# A nanobody on the helix and strand of a DUF503 protein

The surface this nanobody covers has two parts: a helix rich in charged and polar side chains, and a neighboring strand that mixes greasy residues with charged ones. The target is a DUF503 domain-containing protein from Anaerobium acetethylicum. All structures and binding effects here are computed predictions, not experimental findings.

Target sequence: MVTGTAKITMYAPWVHSLKEKRMIVKSVCAKVRNKFNVSISEVEEQDTHQSIVLGLACVTGDAAFADRVIDHVLNFIEEITEAEIVDVKRELL

Starting nanobody: QVQLQESGGGLVQAGGSLRLSCAASGSTSSIRQTGWYRQAPGKEREQVAGIDKFGSTNYADSVKGRFTISRDNDTVYLQMNSLKPEDTAVYYCAAALKYTDFSIESMDYWGQGTQVTVSS

Predicted complex (target, then binder):
Amino acid sequence: MVTGTAKITMYAPWVHSLKEKRMIVKSVCAKVRNKFNVSISEVEEQDTHQSIVLGLACVTGDAAFADRVIDHVLNFIEEITEAEIVDVKRELL
Amino acid sequence: QVQLQESGGGLVQAGGSLRLSCAASGSTSSIRQTGWYRQAPGKEREQVAGIDKFGSTNYADSVKGRFTISRDNDTVYLQMNSLKPEDTAVYYCAAALKYTDFSIESMDYWGQGTQVTVSS
Repeated sequence: MVTGTAKITMYAPWVHSLKEKRMIVKSVCAKVRNKFNVSISEVEEQDTHQSIVLGLACVTGDAAFADRVIDHVLNFIEEITEAEIVDVKRELL
Repeated sequence: QVQLQESGGGLVQAGGSLRLSCAASGSTSSIRQTGWYRQAPGKEREQVAGIDKFGSTNYADSVKGRFTISRDNDTVYLQMNSLKPEDTAVYYCAAALKYTDFSIESMDYWGQGTQVTVSS
């Protein structure tokens, strides 16, 4: 059993309210969950306007597959939002 | 548009060291991954090492412990220690605009290559 994890830090410079930021977070997380068999949610910086920190996890039997899922999610996030990914910390457990 | 230029190749005796550089120019902020690849005469091109935008690295089993990939701004380095005659090849750097498995077909841009020759 392999657990793939990623902590994805994003920056949305046009956002000036928590309401607007939370709509972005909700949309990204919902779209990712709809396309991939993963858990994803905001895990840090919940009280800032422009910083978004998402936590991602997937469970698989194969380490190479876990890495591929994380890659596909990162590429998908870049397609569906203008918020910029500024850091990714990823690990296989 | 991204342009890649390798440098640092040459002739070295077995057990020696070389450091390759891959300088990227153009739309370098679009790069998500950079890899080093090599091709010996009569063999297929193979991945040697990879690094992503955020510093995650990977290595071919044949070079683990001997080669180190690193990045400083728009330049990616390959430090090659304890060189063996089997490491003789043309070394290429390549870049991808997406996160991939570093397969050759996933790379979007290639350098022209630099020759590394390891003598006995």

Numbering runs sequentially along each chain, without an antibody scheme. Initially, the binder's Arg32 in CDR1 forms a salt bridge with the target's Glu78, while Phe54 in CDR2 rests on the target's strand from Ile85 to Val88. In CDR3, Lys98 and Tyr99 lie against the helix. Each variant is built on and compared with the reference, the best design so far.

## The loops around Asp71 and Arg90

With R32K, T100N and D101R, the complex is predicted to be much more loosely bound. The binder's Lys32 keeps the bridge to Glu78, and Asn100, like the threonine, only grazes the target's Asp71. Arg101 reaches further than the aspartate, pairing with the target's Asp67 and making a backbone hydrogen bond to Asp71, but nears the positive Arg90. These contacts do not explain so large a loss.

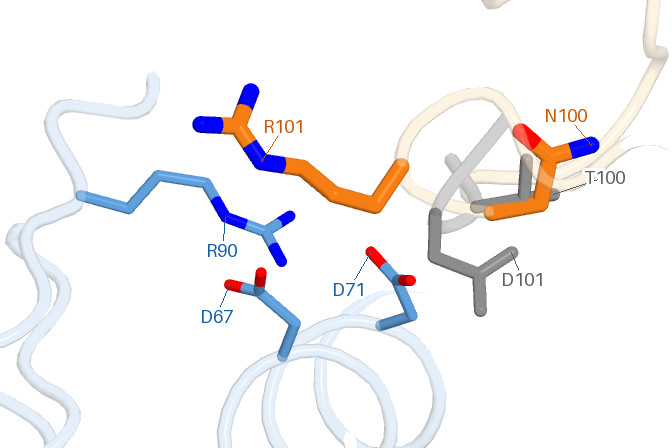
D101R and T100N near Asp67, Asp71 and Arg90, with old side chains gray, new ones orange and target residues blue. Throughout, dashed lines are the polar contacts of just the one model drawn; the description keeps to bonds found in a majority of the models.

If the binder takes on R32K, S56D and D101R, its engagement will likely be preserved. Lys32 and Arg101 behave as before, and Asp56 brushes the target's Arg90, where serine had no steady contact. Gains and losses may cancel, and the starting design remains the reference.

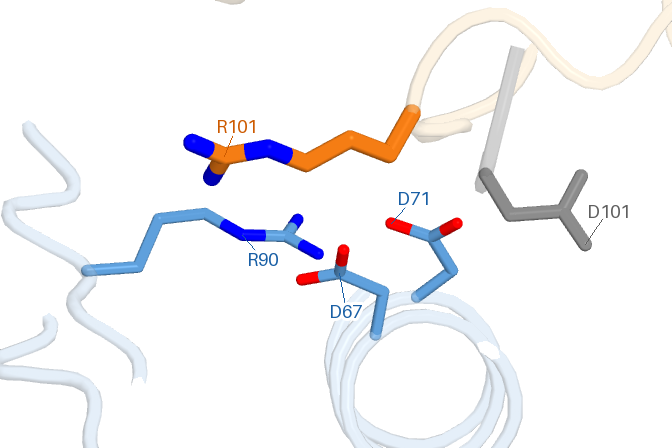
D101R beside the target's Asp67, Asp71 and Arg90.

For S56D alone, predicted binding is far lower, and the binder cannot be placed with confidence. An acid near the target's Arg90 might look attractive, yet it is tolerated only alongside the other two substitutions. The contacts do not say why.

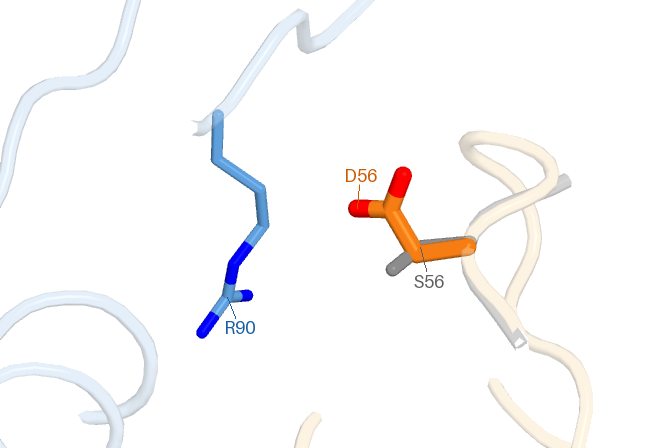
S56D and the target's Arg90.

## CDR3 along the helix

Upon Y99P, the modelled complex forms far less readily, with no reliable pose. The binder's Tyr99 lay against the target's Asp71, Leu74 and Asn75, with a backbone hydrogen bond to Asn75. Proline removes both the aromatic ring and the backbone NH, and either could matter.

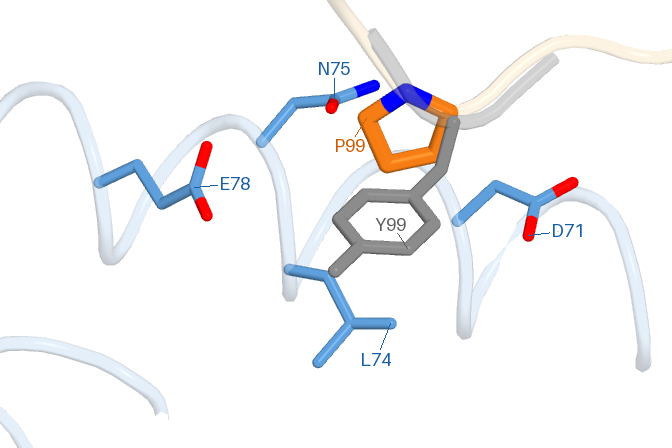
Y99P facing the target's Asp71, Leu74, Asn75 and Glu78.

K98R brings no real change in predicted affinity and is not kept. Arginine leans on the target's Asn75 as lysine did and adds a salt bridge to Glu79. An exposed ion pair often earns little, since water already satisfies both charges.

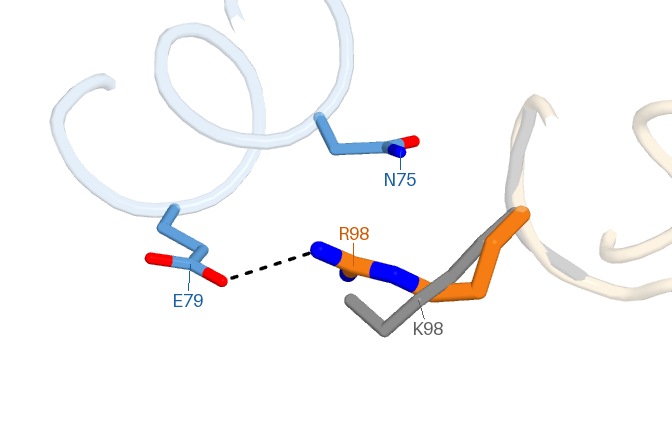
K98R with the target's Asn75 and Glu79.

The predicted verdict on Y99S is a large loss, and the binder's placement becomes uncertain. Serine retains a backbone NH and a hydroxyl but cannot span the target's Asp71, Leu74 and Asn75. That points to the ring as the important feature.

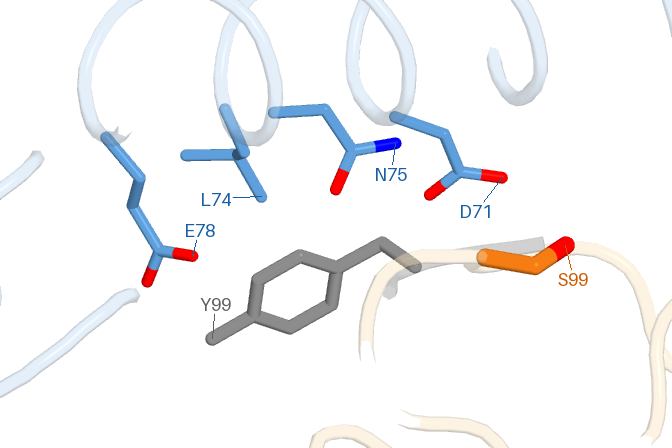
Y99S near the target's Asp71, Leu74, Asn75 and Glu78.

## CDR2 at the strand

With K53Q, the modelled complex seems much more loosely bound and has no dependable pose. The binder's Lys53 only skimmed the target's Ile85, so direct contact explains little. Its charge may complement the target's nearby Glu78 and Glu84.

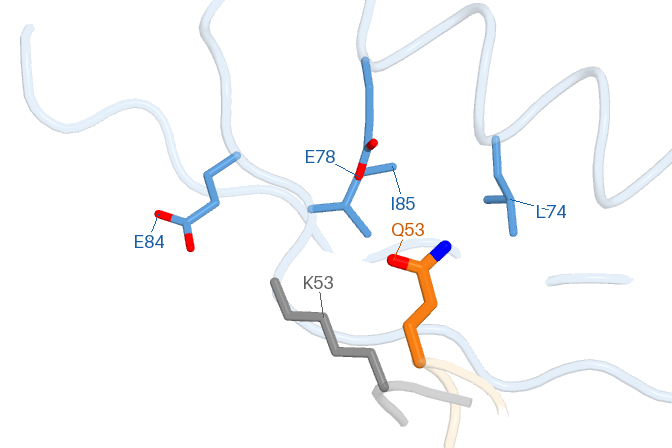
K53Q among the target's Leu74, Glu78, Glu84 and Ile85.

If the binder takes on F54Y, its engagement will likely be severely impaired. Phe54 covered the target's Ile85, Val86, Asp87 and Val88, whereas the tyrosine variant finds no convincing position. The patch may have neither room nor a partner for an added hydroxyl.

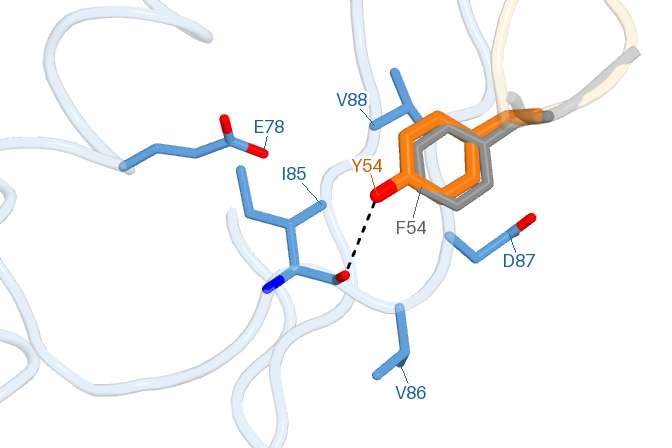
F54Y with the target's Glu78 and Ile85 through Val88.

## The helix face and its margins

For K98I, predicted binding is lower. Lysine lay against the target's Asn75, which the shorter, branched isoleucine hardly reaches. Since arginine was tolerated, this position seems to favor a long, positive side chain.

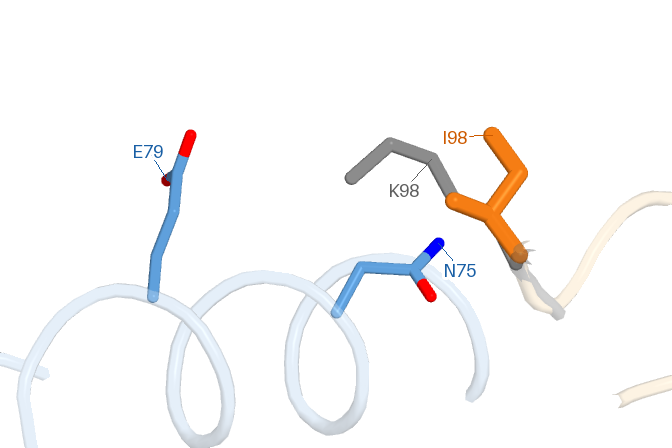
K98I beside the target's Asn75 and Glu79.

Upon A96G, D101R and S103R, the modelled complex forms more readily, and this variant becomes the reference. Arg101 settles against the target's Asp67 and makes a backbone hydrogen bond to Asp71, though it sits near Arg90. Arg103 newly grazes the target's Arg68, position 96 still makes no steady contact, and the binder's Tyr99 gains a hydrogen bond to Glu78. Replacing an acid beside two target acids makes chemical sense, but no single substitution can be credited.

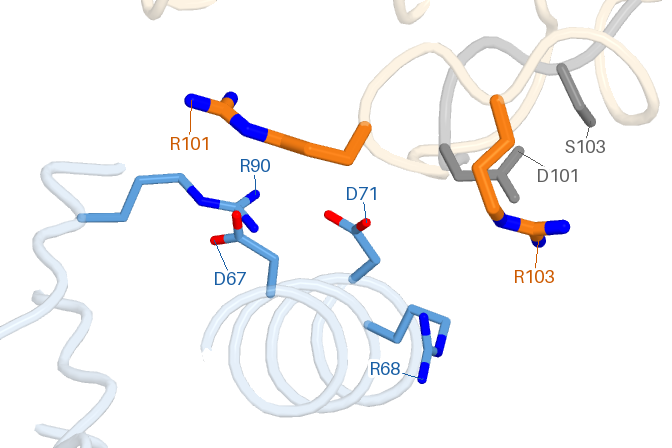
D101R and S103R near the target's Asp67, Arg68, Asp71 and Arg90.

The variant combining R32Y, S56Y and T100F shows a large loss in predicted affinity. Phe100 spreads over the target's Asp71, His72 and Asn75, but Tyr32 gives up the salt bridge to Glu78 and Tyr56 has no steady contact. The binder's Phe54, Tyr99 and Arg101 each lose a packing partner, suggesting that the added bulk disturbs the fit.

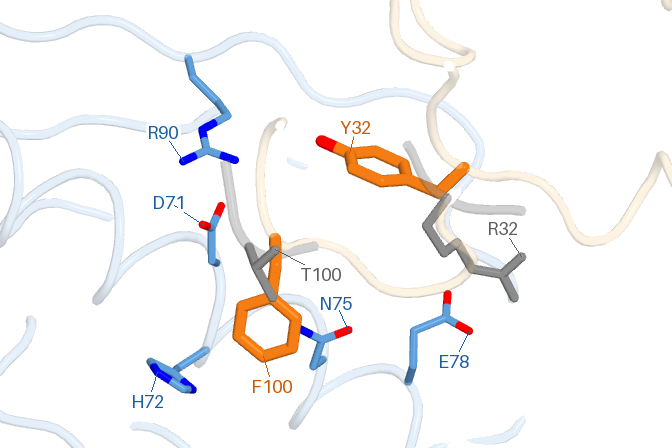
T100F and R32Y with the target's Asp71, His72, Asn75, Glu78 and Arg90.

For R32I, F54L and R101G together, the predicted verdict is a heavy loss. The binder docks differently: Ile32 moves to the target's Phe36 and His72, Leu54 leaves the strand for the helix, and Gly101 just brushes Phe65. Three interface side chains change at once, so the blame cannot be divided.

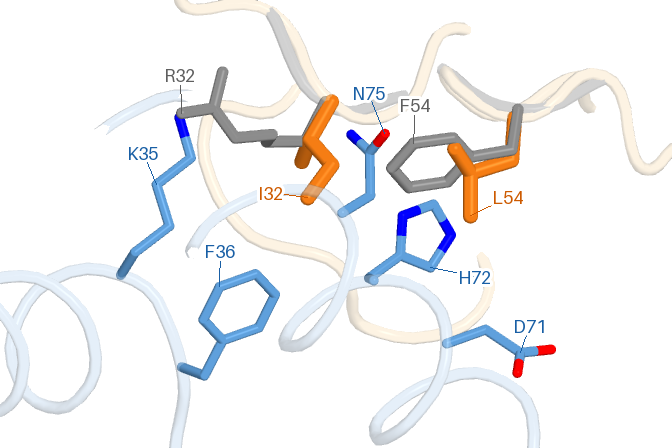
F54L and R32I with the target's Lys35, Phe36, Asp71, His72 and Asn75.

With Y99F, the complex is predicted to be more tightly bound, making this the new reference. Phenylalanine keeps the packing on the target's Asp71, Leu74 and Asn75 and the backbone hydrogen bond, losing only the hydrogen bond to Glu78. The binder's Arg32 now packs against Glu78, and Ser56 against Arg90. Dropping the hydroxyl may let the loops settle closer while preserving the ring that proline and serine lacked.

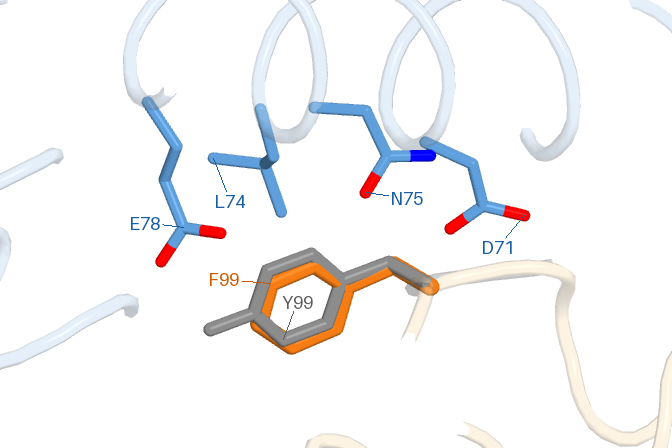
Y99F against the target's Asp71, Leu74, Asn75 and Glu78.

If the binder takes on T100N, its engagement will likely be enhanced, and this substitution is carried forward. Where threonine only grazed the target's Asp71, asparagine makes a backbone hydrogen bond to it and another hydrogen bond to His72. The binder's Arg101 adds a salt bridge to Asp71 and packing on Arg68, while Lys98 loses a bridge to Glu79. Asn100 made neither bond in the first variant, so its value appears to depend on its surroundings.

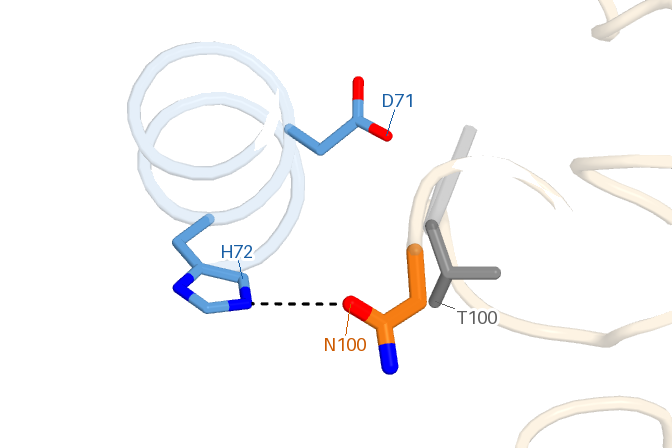
T100N beside the target's Asp71 and His72.

## From the strand to Asp67

For S56T, predicted binding is lower. Threonine rests on the target's Arg90 just as serine did, but the binder's Asn100 loses its backbone hydrogen bond to Asp71. The extra methyl may nudge the whole binder slightly out of place.

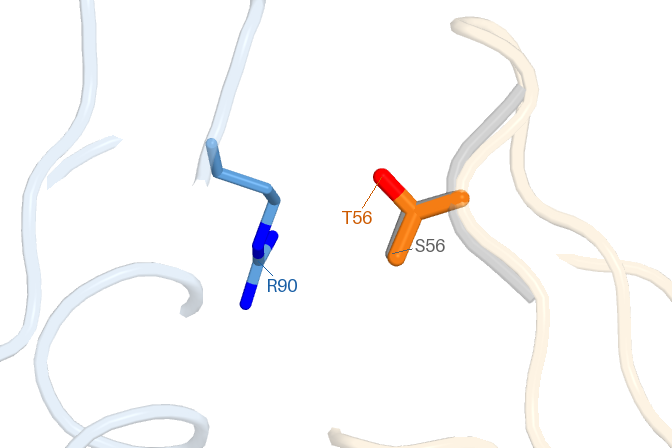
S56T against the target's Arg90.

Upon F54Q, the modelled complex forms far less readily, and no trustworthy pose emerges. A flexible, polar amide is probably a poor replacement for a flat, nonpolar ring on the target's Ile85 to Val88.

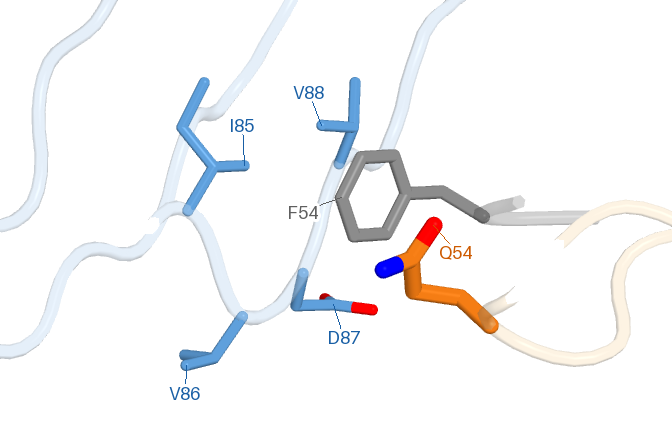
F54Q over the target's Ile85, Val86, Asp87 and Val88.

The variant with F54N, N100K and R101W suffers a large loss in predicted affinity and cannot be docked with confidence. It replaces the ring on the strand, the amide bonded to the target's His72, and the charge paired with Asp67 and Asp71. Given the other results at position 54, F54N alone might be enough.

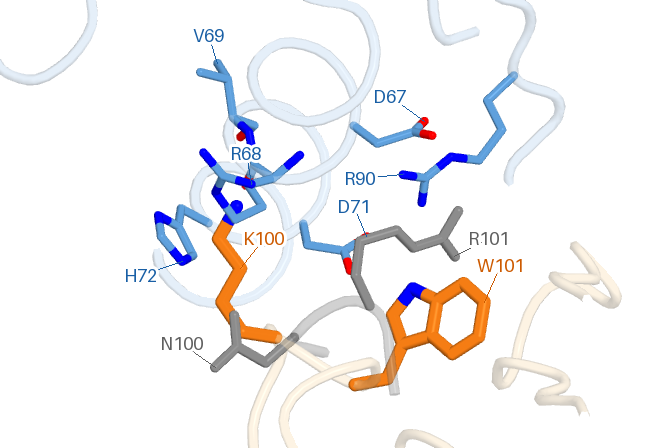
R101W and N100K near the target's Asp67, Arg68, Asp71, His72 and Arg90.

The predicted verdict on R101Y is a loss. Tyrosine keeps the packing on the target's Arg68 and the backbone hydrogen bond to Asp71, but forfeits the salt bridges to Asp67 and Asp71. The binder's Asn100 also loses its backbone bond. Positive charge here seems worth having despite the target's nearby Arg90.

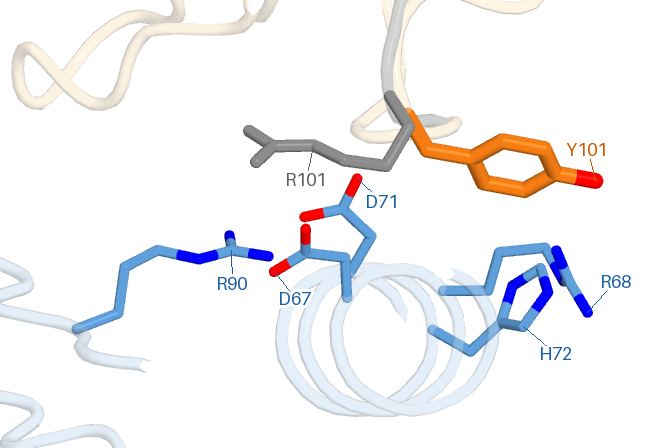
R101Y with the target's Asp67, Arg68, Asp71, His72 and Arg90.

## The whole interface

The best design carries A96G, Y99F, T100N, D101R and S103R. It has a confidently modelled interface and is predicted to bind far better than the starting nanobody.

Final nanobody: QVQLQESGGGLVQAGGSLRLSCAASGSTSSIRQTGWYRQAPGKEREQVAGIDKFGSTNYADSVKGRFTISRDNDTVYLQMNSLKPEDTAVYYCAAGLKFNRFRIESMDYWGQGTQVTVSS

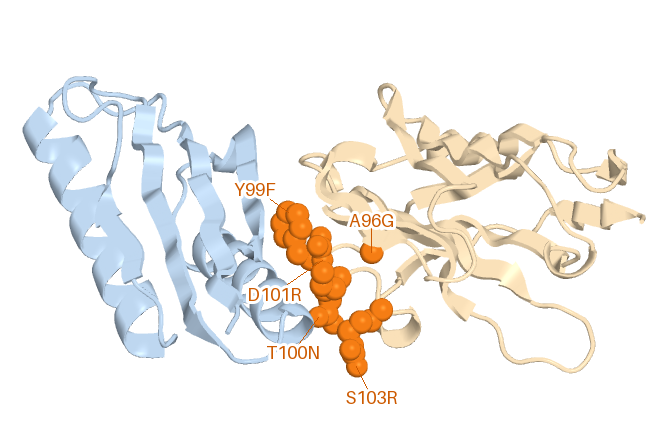
The final complex, with the target pale blue, the binder pale orange and the changed side chains as orange spheres.

The predictions favor two phenylalanines on the binder: Phe54 on the target's Ile85 to Val88, and Phe99 on the helix at Asp71, Leu74 and Asn75. Around them, they favor an asparagine at 100 to hydrogen-bond with the target's Asp71 and His72, and an arginine at 101 to pair with Asp67 and Asp71. The binder's Arg32 and Asp52 complete the pattern with salt bridges to the target's Glu78 and Arg90, respectively.

They also favor keeping lysine at binder position 53, a small serine at 56, and lysine or arginine at 98. The changes to avoid are removing either ring, putting a hydroxyl on it, enlarging position 56, and stripping the positive charges that face the target's acids.